Mutations in a nanobody designed against ParE

The target was the plasmid stabilization system protein ParE from Bacteroidota.

Target sequence: MAYKVVITPEAAEDLEKAFLYYVDHVSNRVAKGFANDLKSTLLDIQKTLFFQIFHQNYRIKSLKKYPYIIFYTLDEVNKLILIKAIFHTSQNPKKYPE

Starting nanobody, numbered sequentially along the chain: QVQLVESGGGLVQPGGSLRLSCVASGFTVSDSIMNWFRQAPGKEREFVAGVFVEAGLTYYADSVKGRFTVSRDDAKNTVYLQMNSLKPEDTGVYYCKRPGANPDDDLWGQGTQVTVSS

In silico complex, binder last:
């Protein structure tokens, strides 16, 4: 059974800000590229699950073409992928989730 | 002109259900992020639910998770909020929103009143 992706309100806000940055400052085409890269990356997480451990049970996966990192945890009992944060790669590491 | 129009609000008893509609014109909902917000009397607007179609994501405030469901009908350019197991604390004006990069660029509907009381 495939794991279900669940996103927290905080991570959803991060995602919205990133997408809207591209809409406002670049173009709709580039913004859609970001959304597609995000969607593809979430599918990769569903397929592999156990990407690089960042801290304790937090794991990370970078987008392929866009400078963003997805922070997630796994709930193996309920088969959930919990998306905790989405940060730009140039952001201060102190803002990373603990 | 771009516009959002909500409908489907009303008076309902606790435990009841309502489905709100948000019809968009001047842009395509499937290309957008769409949110639902609500505002109780004397309180600030609060996030309820969101959908990011291109990324295939829906997300919910903790207070409504498991009771509310966001959906869309791309042919009608409409986003829906299905509200089940309604509680008095769900009372308020419900707005749909297309967020912009800045708050001044947010597109809001006029709102639809939801009242949950016995």
């Amino acid at each position: 059974m495939a794991y279900k992706v669940v996103i927290t309100p905080e991570a959803a806000e991060d995602l919205e800000k990133a997408f809207l940055y591209y809409v406002d400052h670049v173009s709709n085409r580039v913004a859609k590229g970001f959304a597609n890269d995000l969607k593809s990356t979430l599918l990769d997480i569903q397929k592999t699950l156990f990407f690089q451990i960042f801290h304790q049970n937090y794991r990370i996966k970078s987008l392929k073409k866009y400078p963003y990192i997805i922070f997630y945890t796994l709930d193996e009992v309920n088969k959930l992928i919990l998306i905790k944060a989405i940060f730009h790669t140039s952001q201060n590491p102190k803002k990373y989730p603990e | 002109q771009v516009q959002l129009v909500e409908s489907g609000g009303g008076l309902v008893q606790p435990g009841g259900s309502l489905r709100l509609s948000c019809v968009a014109s001047g842009f395509t909902v499937s290309d957008s992020i769409m949110n639902w917000f609500r505002q109780a009397p004397g309180k600030e607007r609060e996030f309820v639910a969101g959908v990011f179609v291109e990324a295939g994501l829906t997300y919910y405030a903790d207070s409504v998770k498991g009771r509310f469901t966001v959906s869309r009908d791309d042919a009608k350019n409409t986003v829906y909020l299905q509200m089940n197991s309604l509680k008095p604390e769900d009372t308020g004006v419900y707005y749909c929103k297309r967020p912009g990069a800045n708050p001044d660029d947010d597109l809001w509907g006029q709102g639809t009143q939801v009242t949950v009381s016995s």

Every structure and binding effect described here was computed rather than measured.

The first design carried p.Ser32Asn in CDR1, and predicted binding was greatly reduced. Binder Ser32 had no steady contact with the target, and the mutant could not be placed on ParE with confidence, so the contacts did not explain the loss. The starting nanobody remained the current lead.

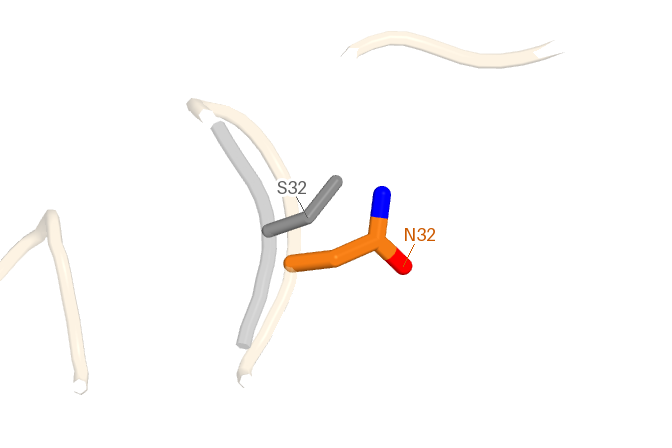
The site of p.Ser32Asn, with the old side chain in gray and the new in orange; target residues, blue in these close-ups, are too distant to be drawn here. The close-ups each come from a single predicted structure, whose polar contacts are dashed; the text goes by what most predictions agree on, which may be fewer bonds.

The CDR2 mutation p.Tyr59Trp left predicted binding essentially unchanged. Tyrosine had rested against target Ile7, Ala12 and Glu16 and formed a hydrogen bond with Glu16. Tryptophan kept only the contacts with Ile7 and Ala12, although its broader ring may have compensated for the missing bond. The mutation was not retained.

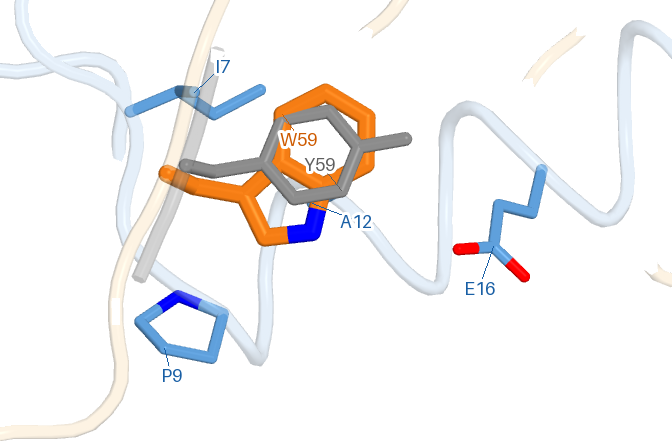
Binder p.Tyr59Trp beside target Ile7, Pro9, Ala12 and Glu16.

A design with p.Glu54Pro/p.Pro99Thr, in CDR2 and CDR3, outperformed the current lead in silico. Binder Glu54 had lain against target Ala35, whereas Pro54 met target Phe19, a suitable partner for a nonpolar ring. Thr99 only grazed target Glu16 and Leu20, where proline had packed against Leu20, and binder Asn35 lost its hydrogen bond to Glu16. This comparison could not separate the two mutations, and both were carried forward.

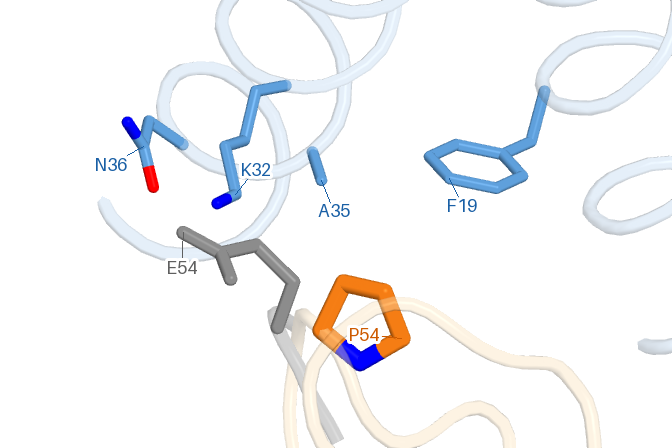
Binder p.Glu54Pro with target Phe19, Lys32, Ala35 and Asn36.

The reversion p.Thr99Pro improved predicted binding. Both residues made only glancing contact with target Glu16 and Leu20, but with proline, binder Asn35 regained its hydrogen bond to Glu16 and binder Tyr59 settled against that glutamate again. Proline restricts the backbone, so it may have helped by holding CDR3 in a favorable shape. This design became the current lead. It differed from the start only by p.Glu54Pro, which could therefore be credited with the net gain.

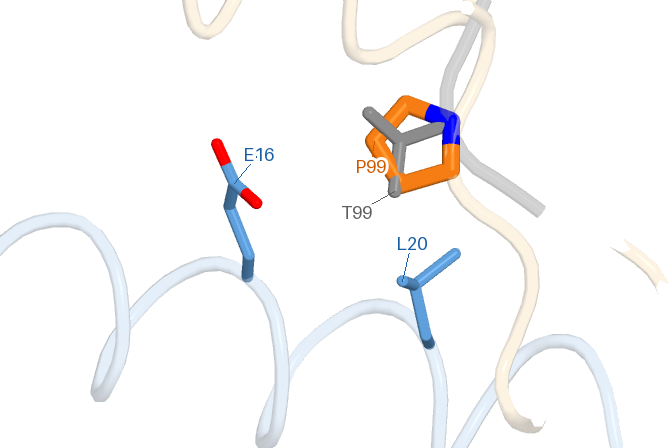
Binder p.Thr99Pro near target Glu16 and Leu20.

With p.Gly100Thr/p.Ala101Ser in CDR3, computed binding stayed about level. Threonine, like glycine, only brushed the target. Ser101 kept alanine's contact with target Asp24, added side-chain and backbone hydrogen bonds to it, and joined binder Pro99 against target Leu20. New hydrogen bonds replace bonds to water, which may explain why they brought no clear benefit. Neither mutation was kept.

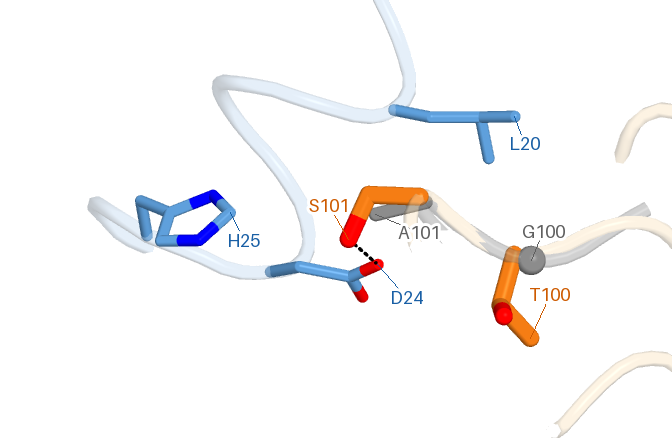
Binder p.Gly100Thr/p.Ala101Ser with target Leu20, Asp24 and His25.

The predicted effect of p.Ile33Tyr/p.Pro54Thr, in CDR1 and CDR2, was strongly negative. In the current lead, Ile33 lay across target Glu16, Phe19 and Leu20, and Pro54 touched target Phe19 and Ala35. No reliable complex emerged for the mutant. Tyrosine may have been too bulky, or threonine a poor substitute for the rigid proline, but neither was tested alone. The pair was discarded.

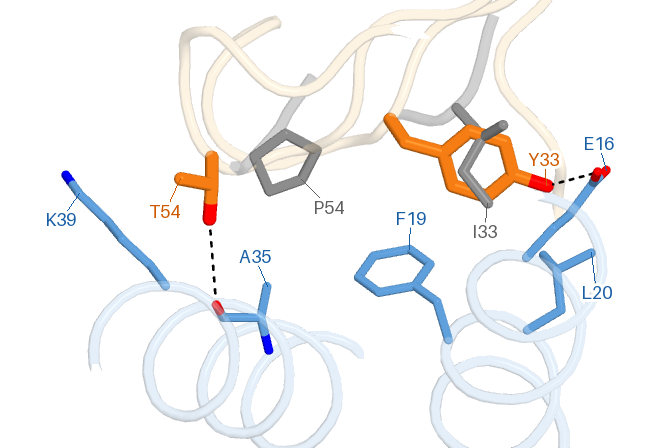
Binder p.Ile33Tyr/p.Pro54Thr with target Glu16, Phe19, Leu20, Ala35 and Lys39.

After p.Tyr59Phe in CDR2, computed binding went down sharply. The ring still touched target Ile7 and Ala12, but without its hydroxyl it lost both the hydrogen bond and the packing with target Glu16. Binder Asn35 also lost its bond to Glu16, and binder Leu57 parted from target Val5 and Ile7. Tryptophan had earlier given up the same tyrosine bond at no evident cost, so that bond alone was an unlikely explanation. Phenylalanine may have unsettled its neighbors because it offered neither the hydroxyl nor a larger ring. Tyr59 stayed.

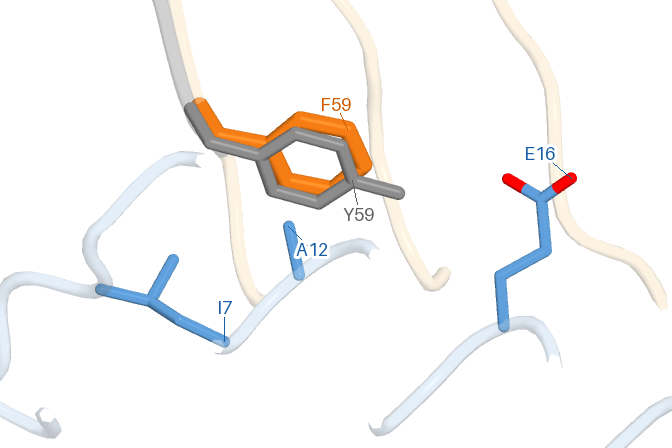
Binder p.Tyr59Phe beside target Ile7, Ala12 and Glu16.

The CDR2 design p.Phe52Leu/p.Ala55Ile was expected to be a stronger binder than the current lead. Leu52 preserved phenylalanine's contacts with target Leu15, Phe19 and Ala35, though not with Leu38. Ala55 had scarcely reached target Leu38 and Lys39, whereas the longer isoleucine lay along Ala35, Asn36 and Lys39. Binder Pro54 left Ala35 and, together with binder Asp31, packed against target Lys32, while binder Tyr59 reached Leu15. A smaller residue at one site and a larger one nearby apparently fitted the loop more closely to the target helices. Both mutations entered the current lead.

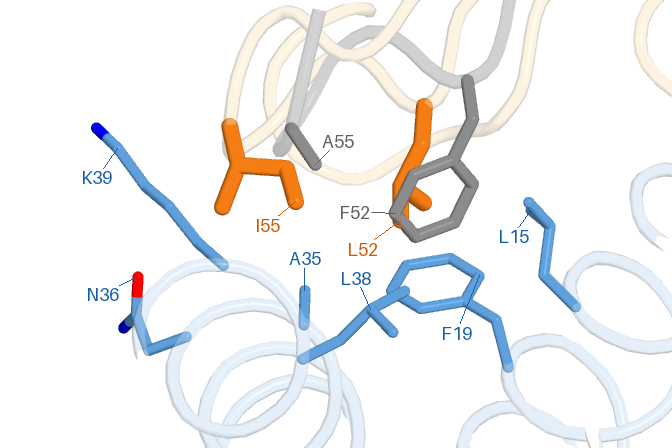
Binder p.Phe52Leu/p.Ala55Ile with target Leu15, Phe19, Ala35, Asn36, Leu38 and Lys39.

A design carrying p.Leu57Trp in CDR2 underperformed in silico by a wide margin. Leucine had touched target Ile7 and Leu42. Tryptophan kept both and also reached target Val5, Leu15, Leu38 and Ile83, so the contacts alone did not account for the result. The large, rigid ring may have been accommodated only with strain, and Leu57 was retained.

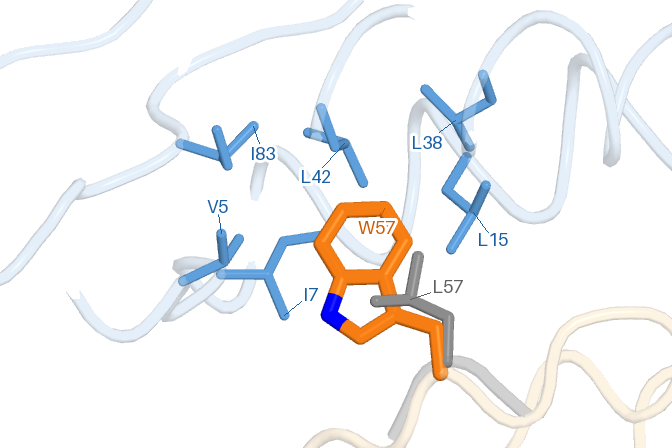
Binder p.Leu57Trp among target Val5, Ile7, Leu15, Leu38, Leu42 and Ile83.

At the same position, p.Leu57Tyr greatly reduced predicted binding. Tyrosine maintained the contacts with target Ile7 and Leu42 and added Lys39, but binder Tyr59 lost touch with target Leu15. Together, the two aromatic replacements suggested that this nonpolar patch suited a compact aliphatic side chain better than a large flat ring. The current lead stood.

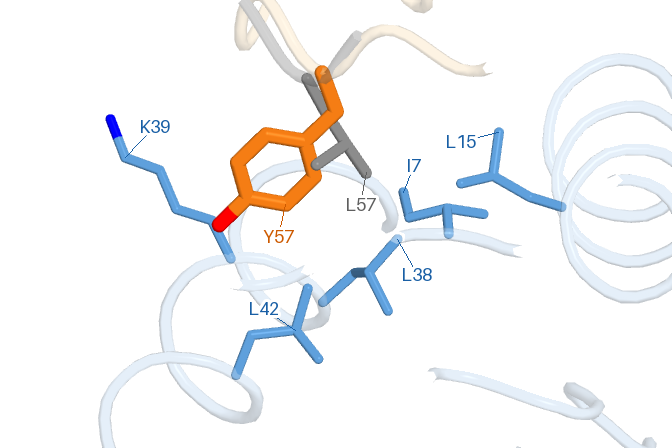
Binder p.Leu57Tyr with target Ile7, Leu15, Leu38, Lys39 and Leu42.

The CDR2 mutation p.Leu52Arg had a large negative predicted effect. Leucine had sat among target Leu15, Phe19 and Ala35, and the arginine design yielded no dependable binding geometry. A long, charged side chain would probably be costly to bury against these nonpolar residues, which cannot replace the water around it. The mutation was dropped.

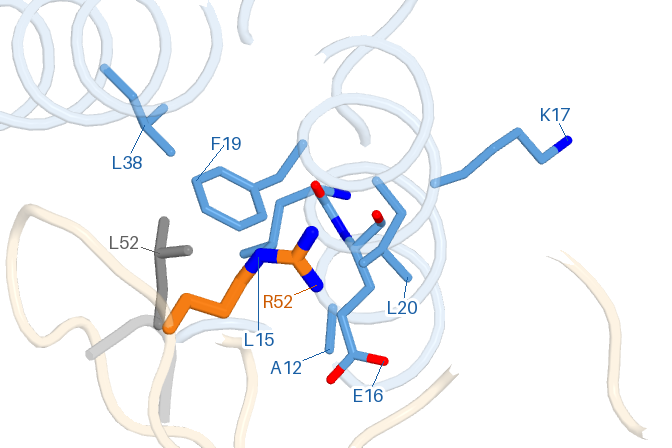
Binder p.Leu52Arg, laid onto the earlier design's pose, with target residues including Leu15, Glu16, Phe19 and Leu38.

Predicted binding was about the same after p.Pro54Leu/p.Ala101Ser, in CDR2 and CDR3. Leu54 kept proline's contact with target Lys32 but not with Phe19, and binder Asp31 no longer packed against that lysine. Ser101 again added a hydrogen bond to target Asp24 and a contact with Leu20. The mutations may each have been neutral or may have offset one another, and neither was adopted.

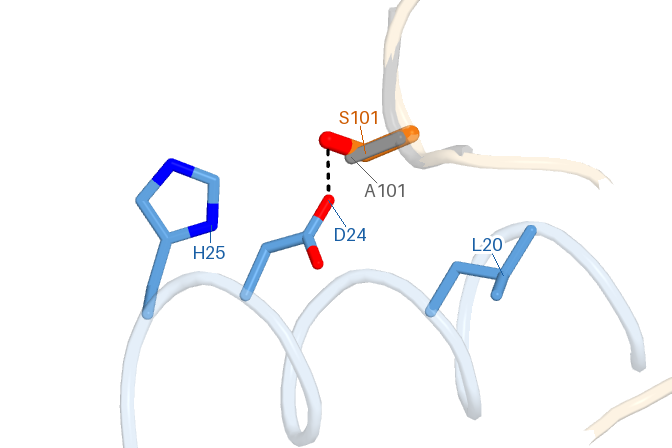
Binder p.Ala101Ser near target Leu20, Asp24 and His25.

The CDR3 design p.Pro99Trp/p.Gly100Val was expected to be a much weaker binder. Pro99 had rested on target Leu20, with Gly100 just reaching the same residue, but the mutant's position on ParE was uncertain. Proline and glycine both have unusual backbone preferences, so replacing them with bulkier residues may have reshaped or crowded the loop. Their separate effects were unknown, and both original residues stayed.

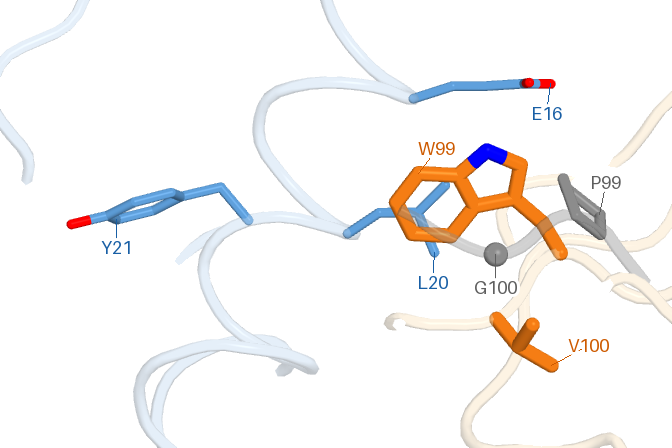
Binder p.Pro99Trp/p.Gly100Val, laid onto the earlier design's pose, with target Glu16, Leu20 and Tyr21.

Computed binding went down with the CDR2 reversion p.Leu52Phe. Phenylalanine touched target Leu15, Phe19 and Ala35 just as leucine had, and the differences lay around it. Binder Ile55 gained target Leu38, but binder Pro54, Leu57 and Tyr59 lost their respective contacts with target Lys32, Leu42 and Leu15. This single mutation showed that leucine was preferred when Ile55 was present, perhaps because it let the rest of the loop sit closer. Leu52 was kept.

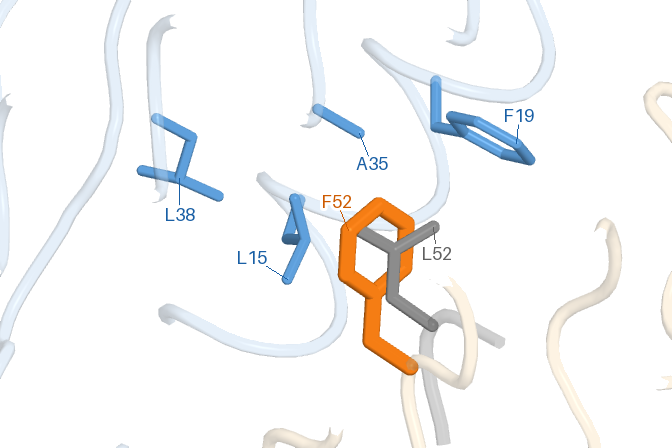
Binder p.Leu52Phe with target Leu15, Phe19, Ala35 and Leu38.

Combining p.Asn35Lys/p.Leu52Trp, in CDR1 and CDR2, reduced predicted binding severely. Lys35 replaced the hydrogen bond to target Glu16 with a salt bridge and packing, and Trp52 added target Phe34 and Leu38 to leucine's partners. Further contacts appeared, including one between binder Phe47 and target Pro9. However, binder Ile33 lost target Leu20, and binder Pro54 lost target Phe19 and Lys32. The larger side chains may have displaced their neighbors, although neither could be blamed individually. The design was set aside.

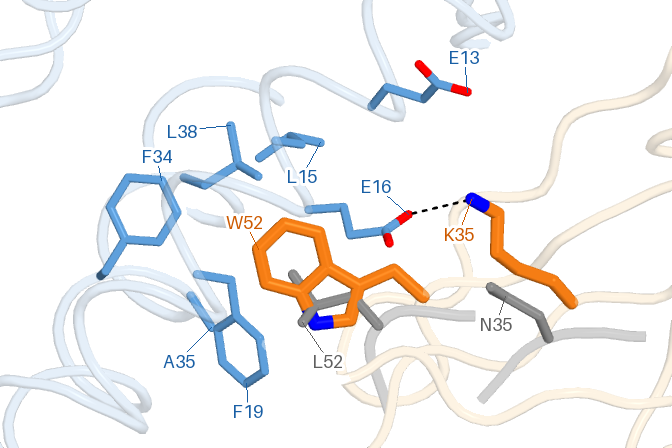
Binder p.Asn35Lys/p.Leu52Trp with target residues including Leu15, Glu16, Phe19, Phe34 and Leu38.

In CDR1, p.Asp31Gly had no appreciable predicted effect. Aspartate had packed against target Lys32 and formed a salt bridge with it, whereas glycine merely skimmed target Phe19. Binder Pro54 also lost its contact with Lys32. The salt bridge apparently contributed little overall, as is common when water competes for both charges. The current lead kept Asp31.

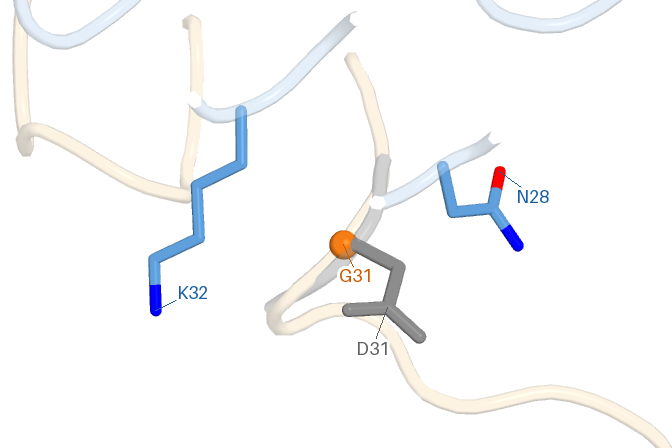
Binder p.Asp31Gly near target Asn28 and Lys32.

With p.Leu52Tyr in CDR2, the nanobody heavily underperformed the current lead in silico. No trustworthy arrangement was found to compare with leucine's fit against target Leu15, Phe19 and Ala35. Phenylalanine had cost less at this position, which suggested that a hydroxyl in nonpolar surroundings added to the penalty of an aromatic ring. The mutation was not kept.

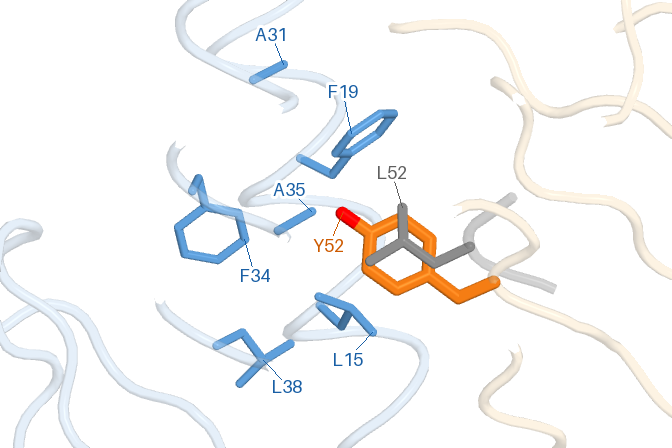
Binder p.Leu52Tyr among target Leu15, Phe19, Ala31, Phe34, Ala35 and Leu38.

The best design overall carried p.Phe52Leu/p.Glu54Pro/p.Ala55Ile. Its predicted binding was greatly improved over that of the starting nanobody, and its interface was modelled with confidence.

Final sequence: QVQLVESGGGLVQPGGSLRLSCVASGFTVSDSIMNWFRQAPGKEREFVAGVLVPIGLTYYADSVKGRFTVSRDDAKNTVYLQMNSLKPEDTGVYYCKRPGANPDDDLWGQGTQVTVSS

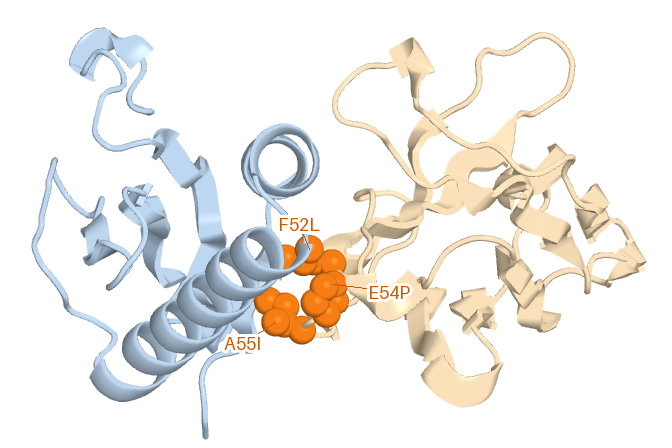
The whole final complex, with ParE in pale blue, the nanobody in pale orange and the side chains of p.Phe52Leu/p.Glu54Pro/p.Ala55Ile as orange spheres.

Against this largely helical face of ParE, the predictions favored a CDR2 with nonpolar side chains of moderate size. That meant leucine at binder position 52 against target Leu15, Phe19 and Ala35, proline rather than glutamate at 54 beside target Phe19 and Lys32, and leucine at 57 against target Ile7 and Leu42. Isoleucine at 55 extended this surface along target Ala35, Asn36 and Lys39, although its own contribution was not established.

Around target Glu16, the favored arrangement had hydrogen bonds from binder Asn35 and Tyr59, with binder Ile33 packed alongside. Tryptophan was tolerated at position 59 in the starting nanobody. In CDR3, proline was preferred to threonine at position 99, next to target Leu20. Other polar contacts seemed less important, since neither the designs with added hydrogen bonds to target Asp24 nor the one lacking the salt bridge to target Lys32 differed much in computed binding.

The predictions argued against arginine or aromatic residues at binder position 52, tryptophan or tyrosine at 57, phenylalanine at 59 and asparagine at 32. Bulkier residues at 33, 35, 99 and 100 also appeared in strongly disfavored designs, though only as parts of paired mutations. Overall, the models favored side chains that fitted alongside their neighbors over larger ones that simply touched more of the target.